A glutamine near the end of a helix sits at the heart of this site on 7,8-dihydroneopterin aldolase, among hydrophobic side chains edged with charged ones.

The target sequence is: MSDTVLIKDLLIRGIIGIHDWEREKKQDILINVQMEADLQPAGQSDDFNDAVDYRAVAKAIISLVETSEFFLVEKMAEEIAAICLQNPKVDVARVRVEKPGAVRFSRSVGVEVERRRG

The binder, a nanobody, starts as: EVQLVESGGGLVQPGGSLRLSCAASDYTFKILAFGWYRQAPGKGREFVAAIIVGDVTFYADSVKGRFTISRDNSKNTVYLQMNSLRAEDTAVYYCAARRRGSADYDYWGQGTQVTVSS

Here is the predicted structure of the unmutated complex.
Amino acid sequence: MSDTVLIKDLLIRGIIGIHDWEREKKQDILINVQMEADLQPAGQSDDFNDAVDYRAVAKAIISLVETSEFFLVEKMAEEIAAICLQNPKVDVARVRVEKPGAVRFSRSVGVEVERRRG
Amino acid sequence: EVQLVESGGGLVQPGGSLRLSCAASDYTFKILAFGWYRQAPGKGREFVAAIIVGDVTFYADSVKGRFTISRDNSKNTVYLQMNSLRAEDTAVYYCAARRRGSADYDYWGQGTQVTVSS
């Protein structure tokens, strides 16, 4: 059982997909992140320097999605996981990327990946 | 391919400052992240700092508060400002780049020597 930092339901408009209309128009992209890290040092010290800076991670994710034109949600998920793992305190990143409303009659479609340091 | 050239290393007394520069040679390369790593003799390569999309930065705990990574996008140059230098900062410092689509840092400079000695 590992401690986890969450970024839940980060909703960003961006370019994603292989179809011509997807290359021209932004759509909603729903992102969920779970980062495994040892949270005990921050919990003991109450010192920000001991914590996972989830605001910095979220800012980088937003910037990536808003400036990217990925074809595949798989590739977007890989790049988001890489951002998470740039934080040296993060050991494992689990990233879910969804396209709400992209398939008729479904709430969303997407992928979830797990990547670890090392 | 991208080439990375470090400069700014040298000999400095404890408590002193140095500024390292890393110039990237290829403007068509979409760099997702720049990083600084260091390697002392007989030691493994150690993460120092990274600057990623959105100018989000991460630092090793050992350098936080003393080192600052920054970049000038107009010049494709990354800087590492090193203040309050200590003997344990002595190492060869390497600039590294991770391009979009790559899982790891796959472009490395030749390194620049930083020596902190009385």

Numbering runs sequentially along each chain and follows no antibody scheme. The glutamine, target Q86, initially meets binder I52 and F58 in CDR2 and Y105 in CDR3. Each design is built on and compared with the best so far, the incumbent. All structures and binding effects here are computed, and none has been tested by experiment.

The first design combines V53S and R98L. Binder V53, in CDR2, rests against target A60, S63, L64 and I83, while R98, in CDR3, forms a salt bridge with target E79. Might this variant be expected to bind more poorly? No; it is predicted to bind far better and becomes the incumbent.

S53 hydrogen-bonds to the backbone of target A60 and touches L64, while L98 only grazes target A82 and Q86. Binder L32 now meets target I83, A33 meets target Q86, and the G54 backbone hydrogen-bonds to target S63, although R100 leaves target F70. The loops may be seating more closely, but neither substitution can be credited alone.

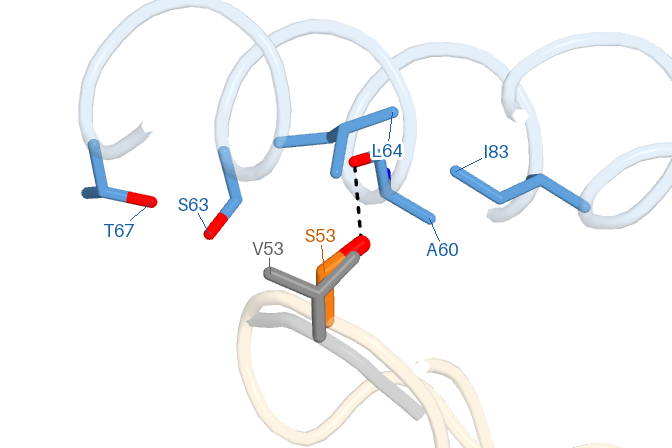
V53S, with the old side chain gray, the new one orange, and target A60, S63, L64 and I83 blue. The close-ups each come from a single predicted structure, whose polar contacts are dashed; the discussion ignores those that don't recur across predictions.

G101N replaces a CDR3 glycine whose backbone hydrogen-bonds to target E79. What is the predicted verdict? Detrimental. N101 loses that bond and only brushes target K75, although the binder R100 backbone gains a hydrogen bond to K75. Glycine probably permits a loop shape that asparagine adopts less easily.

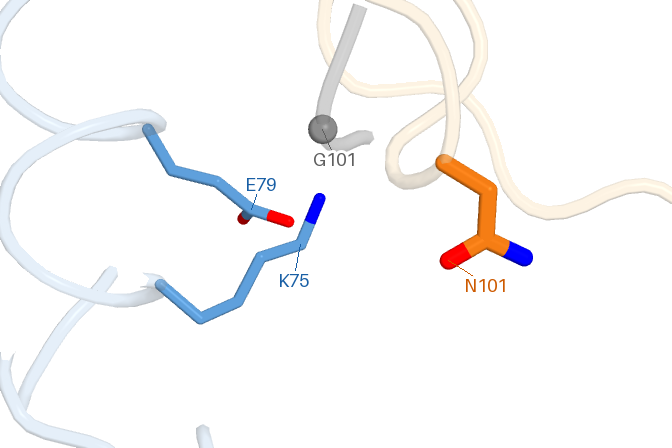
G101N beside target K75 and E79.

V56F enlarges a CDR2 valine lying against target A56, K59 and A60. Is this favourable or unfavourable for modelled binding? Strongly unfavourable. The variant has no reliable placement, so its contacts cannot be read. The ring may be too bulky this close to the helix.

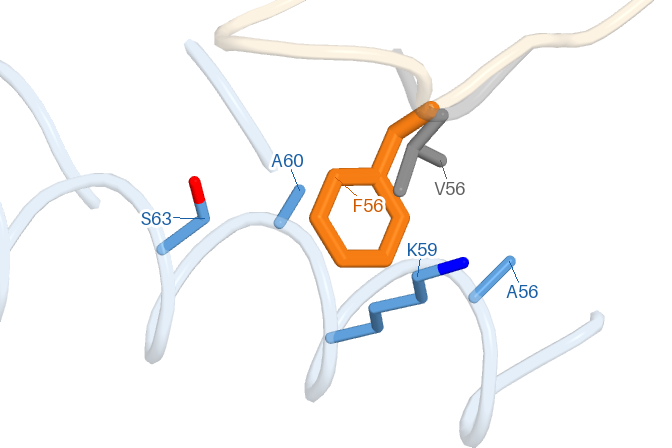
V56F laid onto the earlier pose, near target A56, K59, A60 and S63.

A50G and S53T come together in CDR2, where A50 skims target Q86 and S53 bonds to the target A60 backbone and touches L64. Can this variant out-bind the incumbent? No, it is predicted to fall far short. Its position on the target is uncertain. Glycine might loosen the binder, or threonine's branched side chain might crowd the helix; their effects cannot be separated.

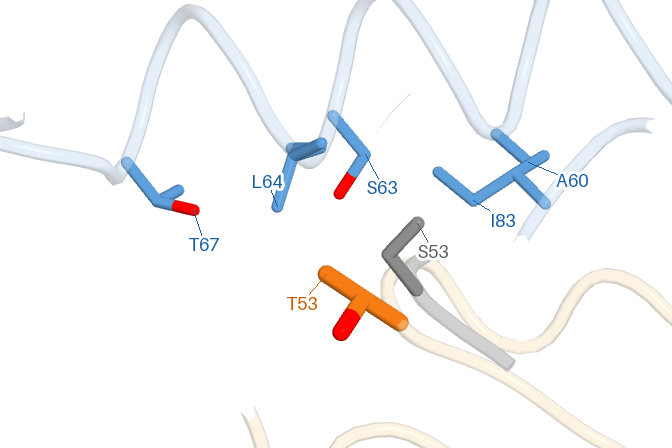
S53T among target A60, S63, L64 and I83.

R100K swaps a CDR3 arginine that hydrogen-bonds to target S68 and lies against E79 in a salt bridge. Does it strengthen or weaken the modelled complex? It weakens it. K100 still touches target E79 and its backbone bonds to K75, but the salt bridge and S68 bond are gone. Arginine's longer reach and forked tip seem to matter beyond its charge.

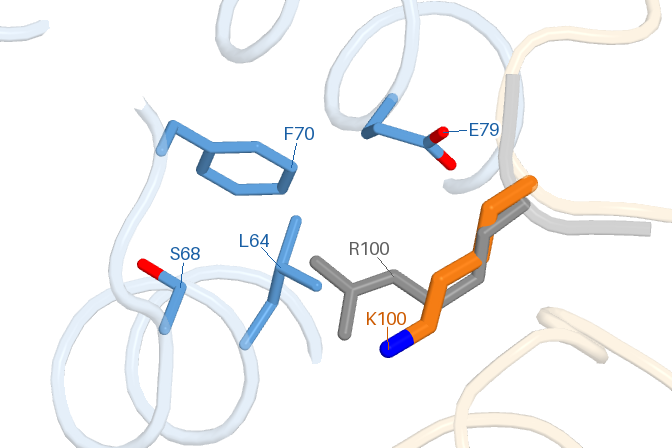
R100K with target L64, S68, F70 and E79.

S53Y puts a ring in place of the CDR2 serine that bonds to target A60 and touches L64. Would a colleague be justified in expecting poorer binding? No, predicted binding is comparable, and the incumbent keeps serine. Y53 lies against target S63 and L64, and this packing may offset the lost hydrogen bond.

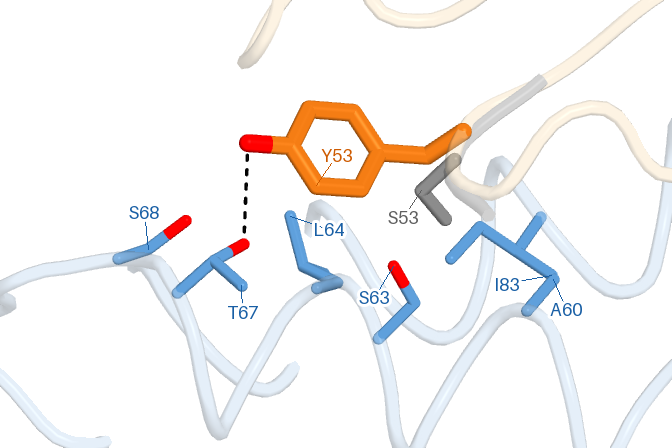
S53Y near target A60, S63, L64 and T67.

L32N alters the CDR1 leucine that leans on target I83. Might this variant be expected to bind more poorly? Yes, much poorer binding is expected. No dependable bound arrangement emerges. A polar amide is probably a poor partner for isoleucine's hydrocarbon surface.

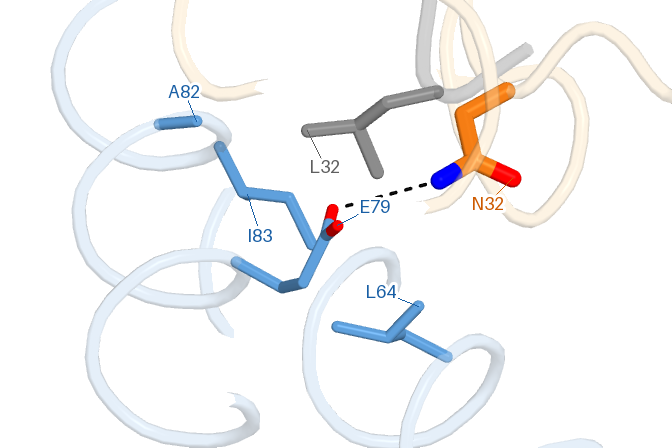
L32N facing target L64, E79, A82 and I83.

A33R lengthens the CDR1 alanine tucked against target Q86. What is the computed verdict? Severely detrimental. The binder cannot be placed with confidence, plausibly because a long, charged side chain has no room where a methyl group fits.

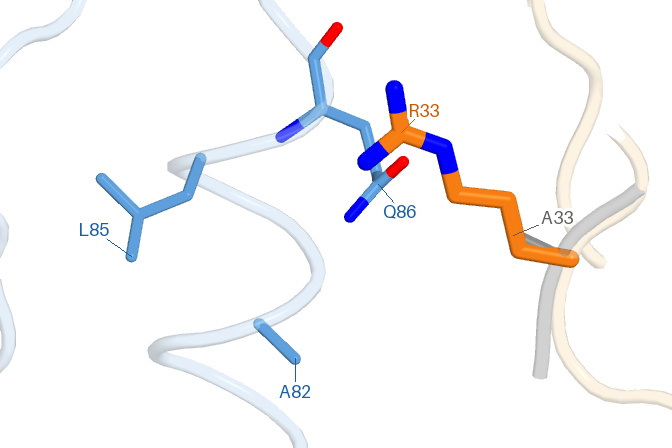
A33R laid onto the earlier pose, beside target A82, L85 and Q86.

I52K changes the CDR2 isoleucine nestled among target A60, I83 and Q86. Should this be favourable or unfavourable? The prediction is highly unfavourable. The bound geometry is unresolved, but burying a charge in this largely hydrophobic patch is likely to be costly.

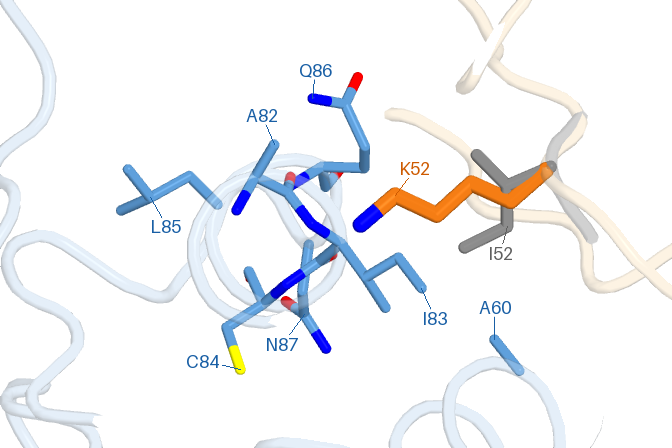
I52K laid onto the earlier pose, with target A60, I83 and Q86.

Y105W replaces the CDR3 tyrosine that both presses against target Q86 and hydrogen-bonds to it. Can this variant out-bind the incumbent? No, its computed binding is far weaker. W105 scarcely reaches Q86, binder A33 loses its contact there, and binder F58 parts from target A56. The larger ring, lacking tyrosine's hydroxyl, may shift the surrounding interface.

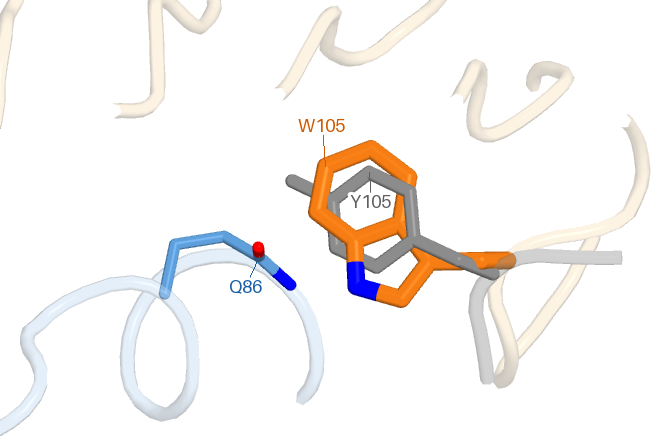
Y105W next to target Q86.

A33H returns to the CDR1 alanine that touches target Q86. Does it strengthen or weaken the complex? It is predicted to weaken it greatly. As with arginine, no trustworthy pose results. Histidine is usually uncharged, so size is the likelier shared problem.

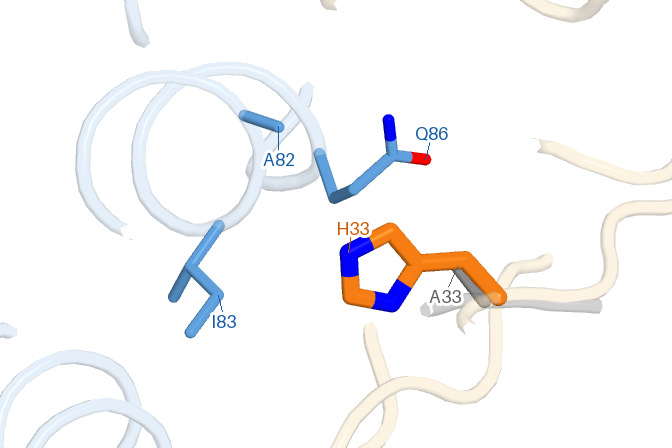
A33H near target A82, I83 and Q86.

Y59N shortens a CDR2 tyrosine in glancing contact with target P88. Is it true, as a colleague might think, that this variant binds more poorly? No, modelled binding is about the same, and the incumbent stays. N59 meets P88 just as lightly, suggesting that the ring contributes little.

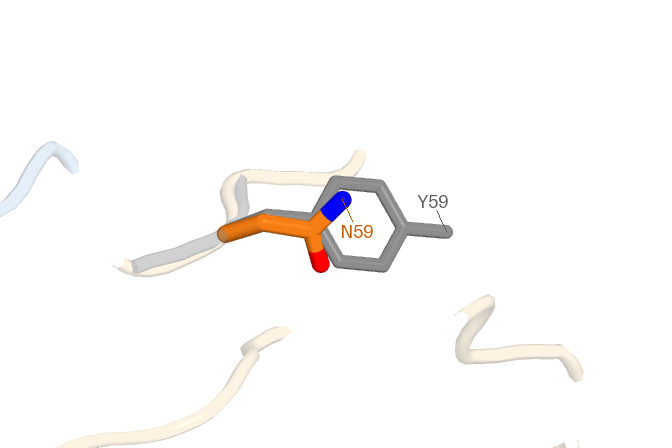
Y59N, with no target residue close enough to draw.

F29D puts an acid in place of a CDR1 phenylalanine that has no lasting target contact. Might poorer binding be expected? No; it is predicted to bind better, and this design becomes the incumbent. D29 makes no steady contact either, so the contacts do not explain the gain.

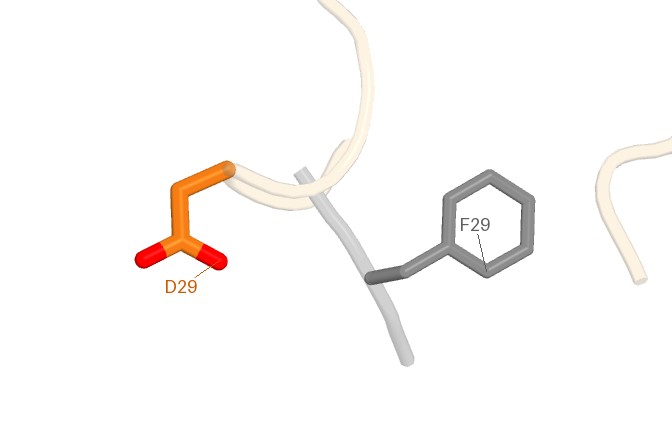
F29D, with the earlier binder laid onto the variant's pose and no target residue close enough to draw.

Y59K and R100K are paired next. Binder Y59 grazes target P88, while R100 bonds to target S68 and forms a salt bridge with E79. What is the predicted verdict? Detrimental. K59 still grazes P88, and K100 keeps only packing against E79. Binder L32 gains contact with target A82, and the G101 backbone bonds to E79. Since R100K alone also fares worse, losing arginine is the likely cause; Y59K is not tested separately.

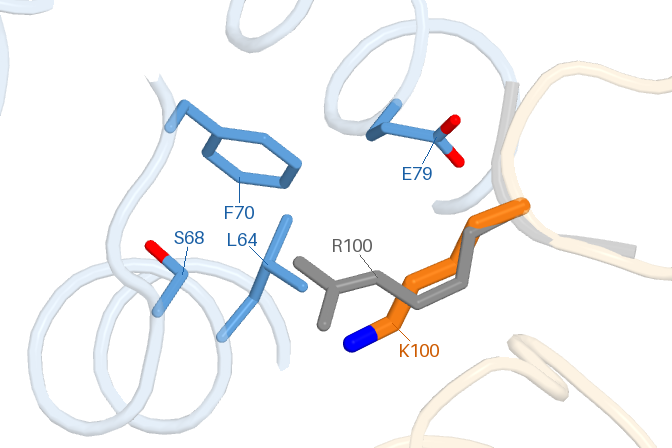
R100K beside target L64, S68, F70 and E79.

L32K replaces the CDR1 leucine, which now rests on target E79 and I83. Is this favourable or unfavourable for computed binding? Very unfavourable. No convincing placement is found, despite the nearby glutamate. Together with L32N, this suggests that the position needs a hydrophobic side chain.

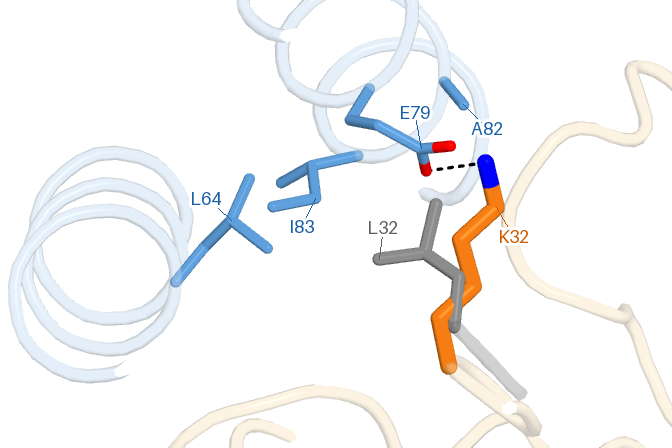
L32K among target L64, E79, A82 and I83.

A103L extends a CDR3 alanine that has no consistent target contact. Can this variant out-bind the incumbent? Yes, it is predicted to, and the substitution is kept. L103 reaches target A82 and R115, probably adding hydrophobic contact that alanine is too short to make.

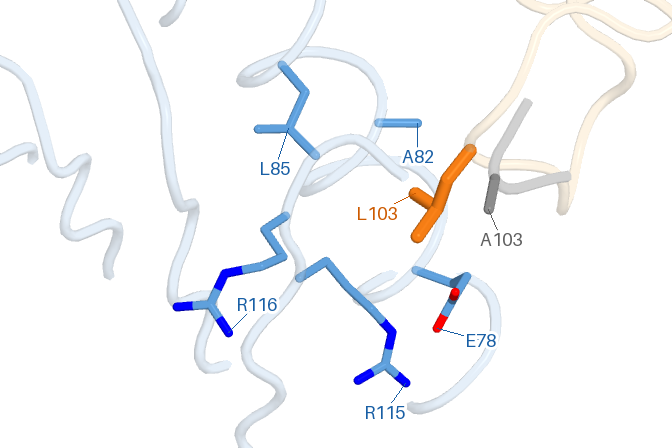
A103L with target E78, A82, L85, R115 and R116.

The best design overall carries F29D, V53S, R98L and A103L. It has a confidently modelled interface and is predicted to bind far better than the starting nanobody.

Its sequence is: EVQLVESGGGLVQPGGSLRLSCAASDYTDKILAFGWYRQAPGKGREFVAAIISGDVTFYADSVKGRFTISRDNSKNTVYLQMNSLRAEDTAVYYCAALRRGSLDYDYWGQGTQVTVSS

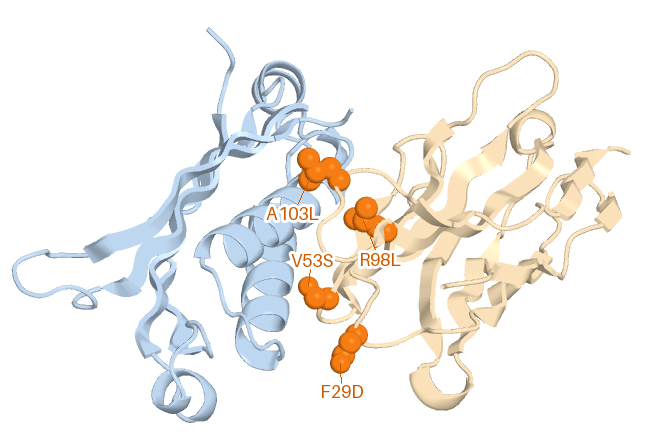
The final complex, with the target pale blue, the binder pale orange, and side chains that differ from the start as orange spheres.

The predictions favour a binder that covers target A60, A82 and I83 with aliphatic side chains, here L32, I52 and L103. They favour compact residues at binder positions 33 and 56, tyrosine at 105 to bond with target Q86, arginine at 100 for target S68 and E79, and glycine at 101. Serine and tyrosine serve about equally at binder position 53. Aspartate at 29 helps for unclear reasons, and leucine at 98 is supported only alongside S53. Binder F47 and F58 against target P88, and D61 paired with target K89, also belong to the interface but are never varied.

The changes to avoid, by these predictions, are polar or charged residues at binder position 32, lysine at 52, extra bulk at 33 or 56, A50G combined with S53T, and the seemingly conservative R100K and Y105W, which give up specific hydrogen bonds.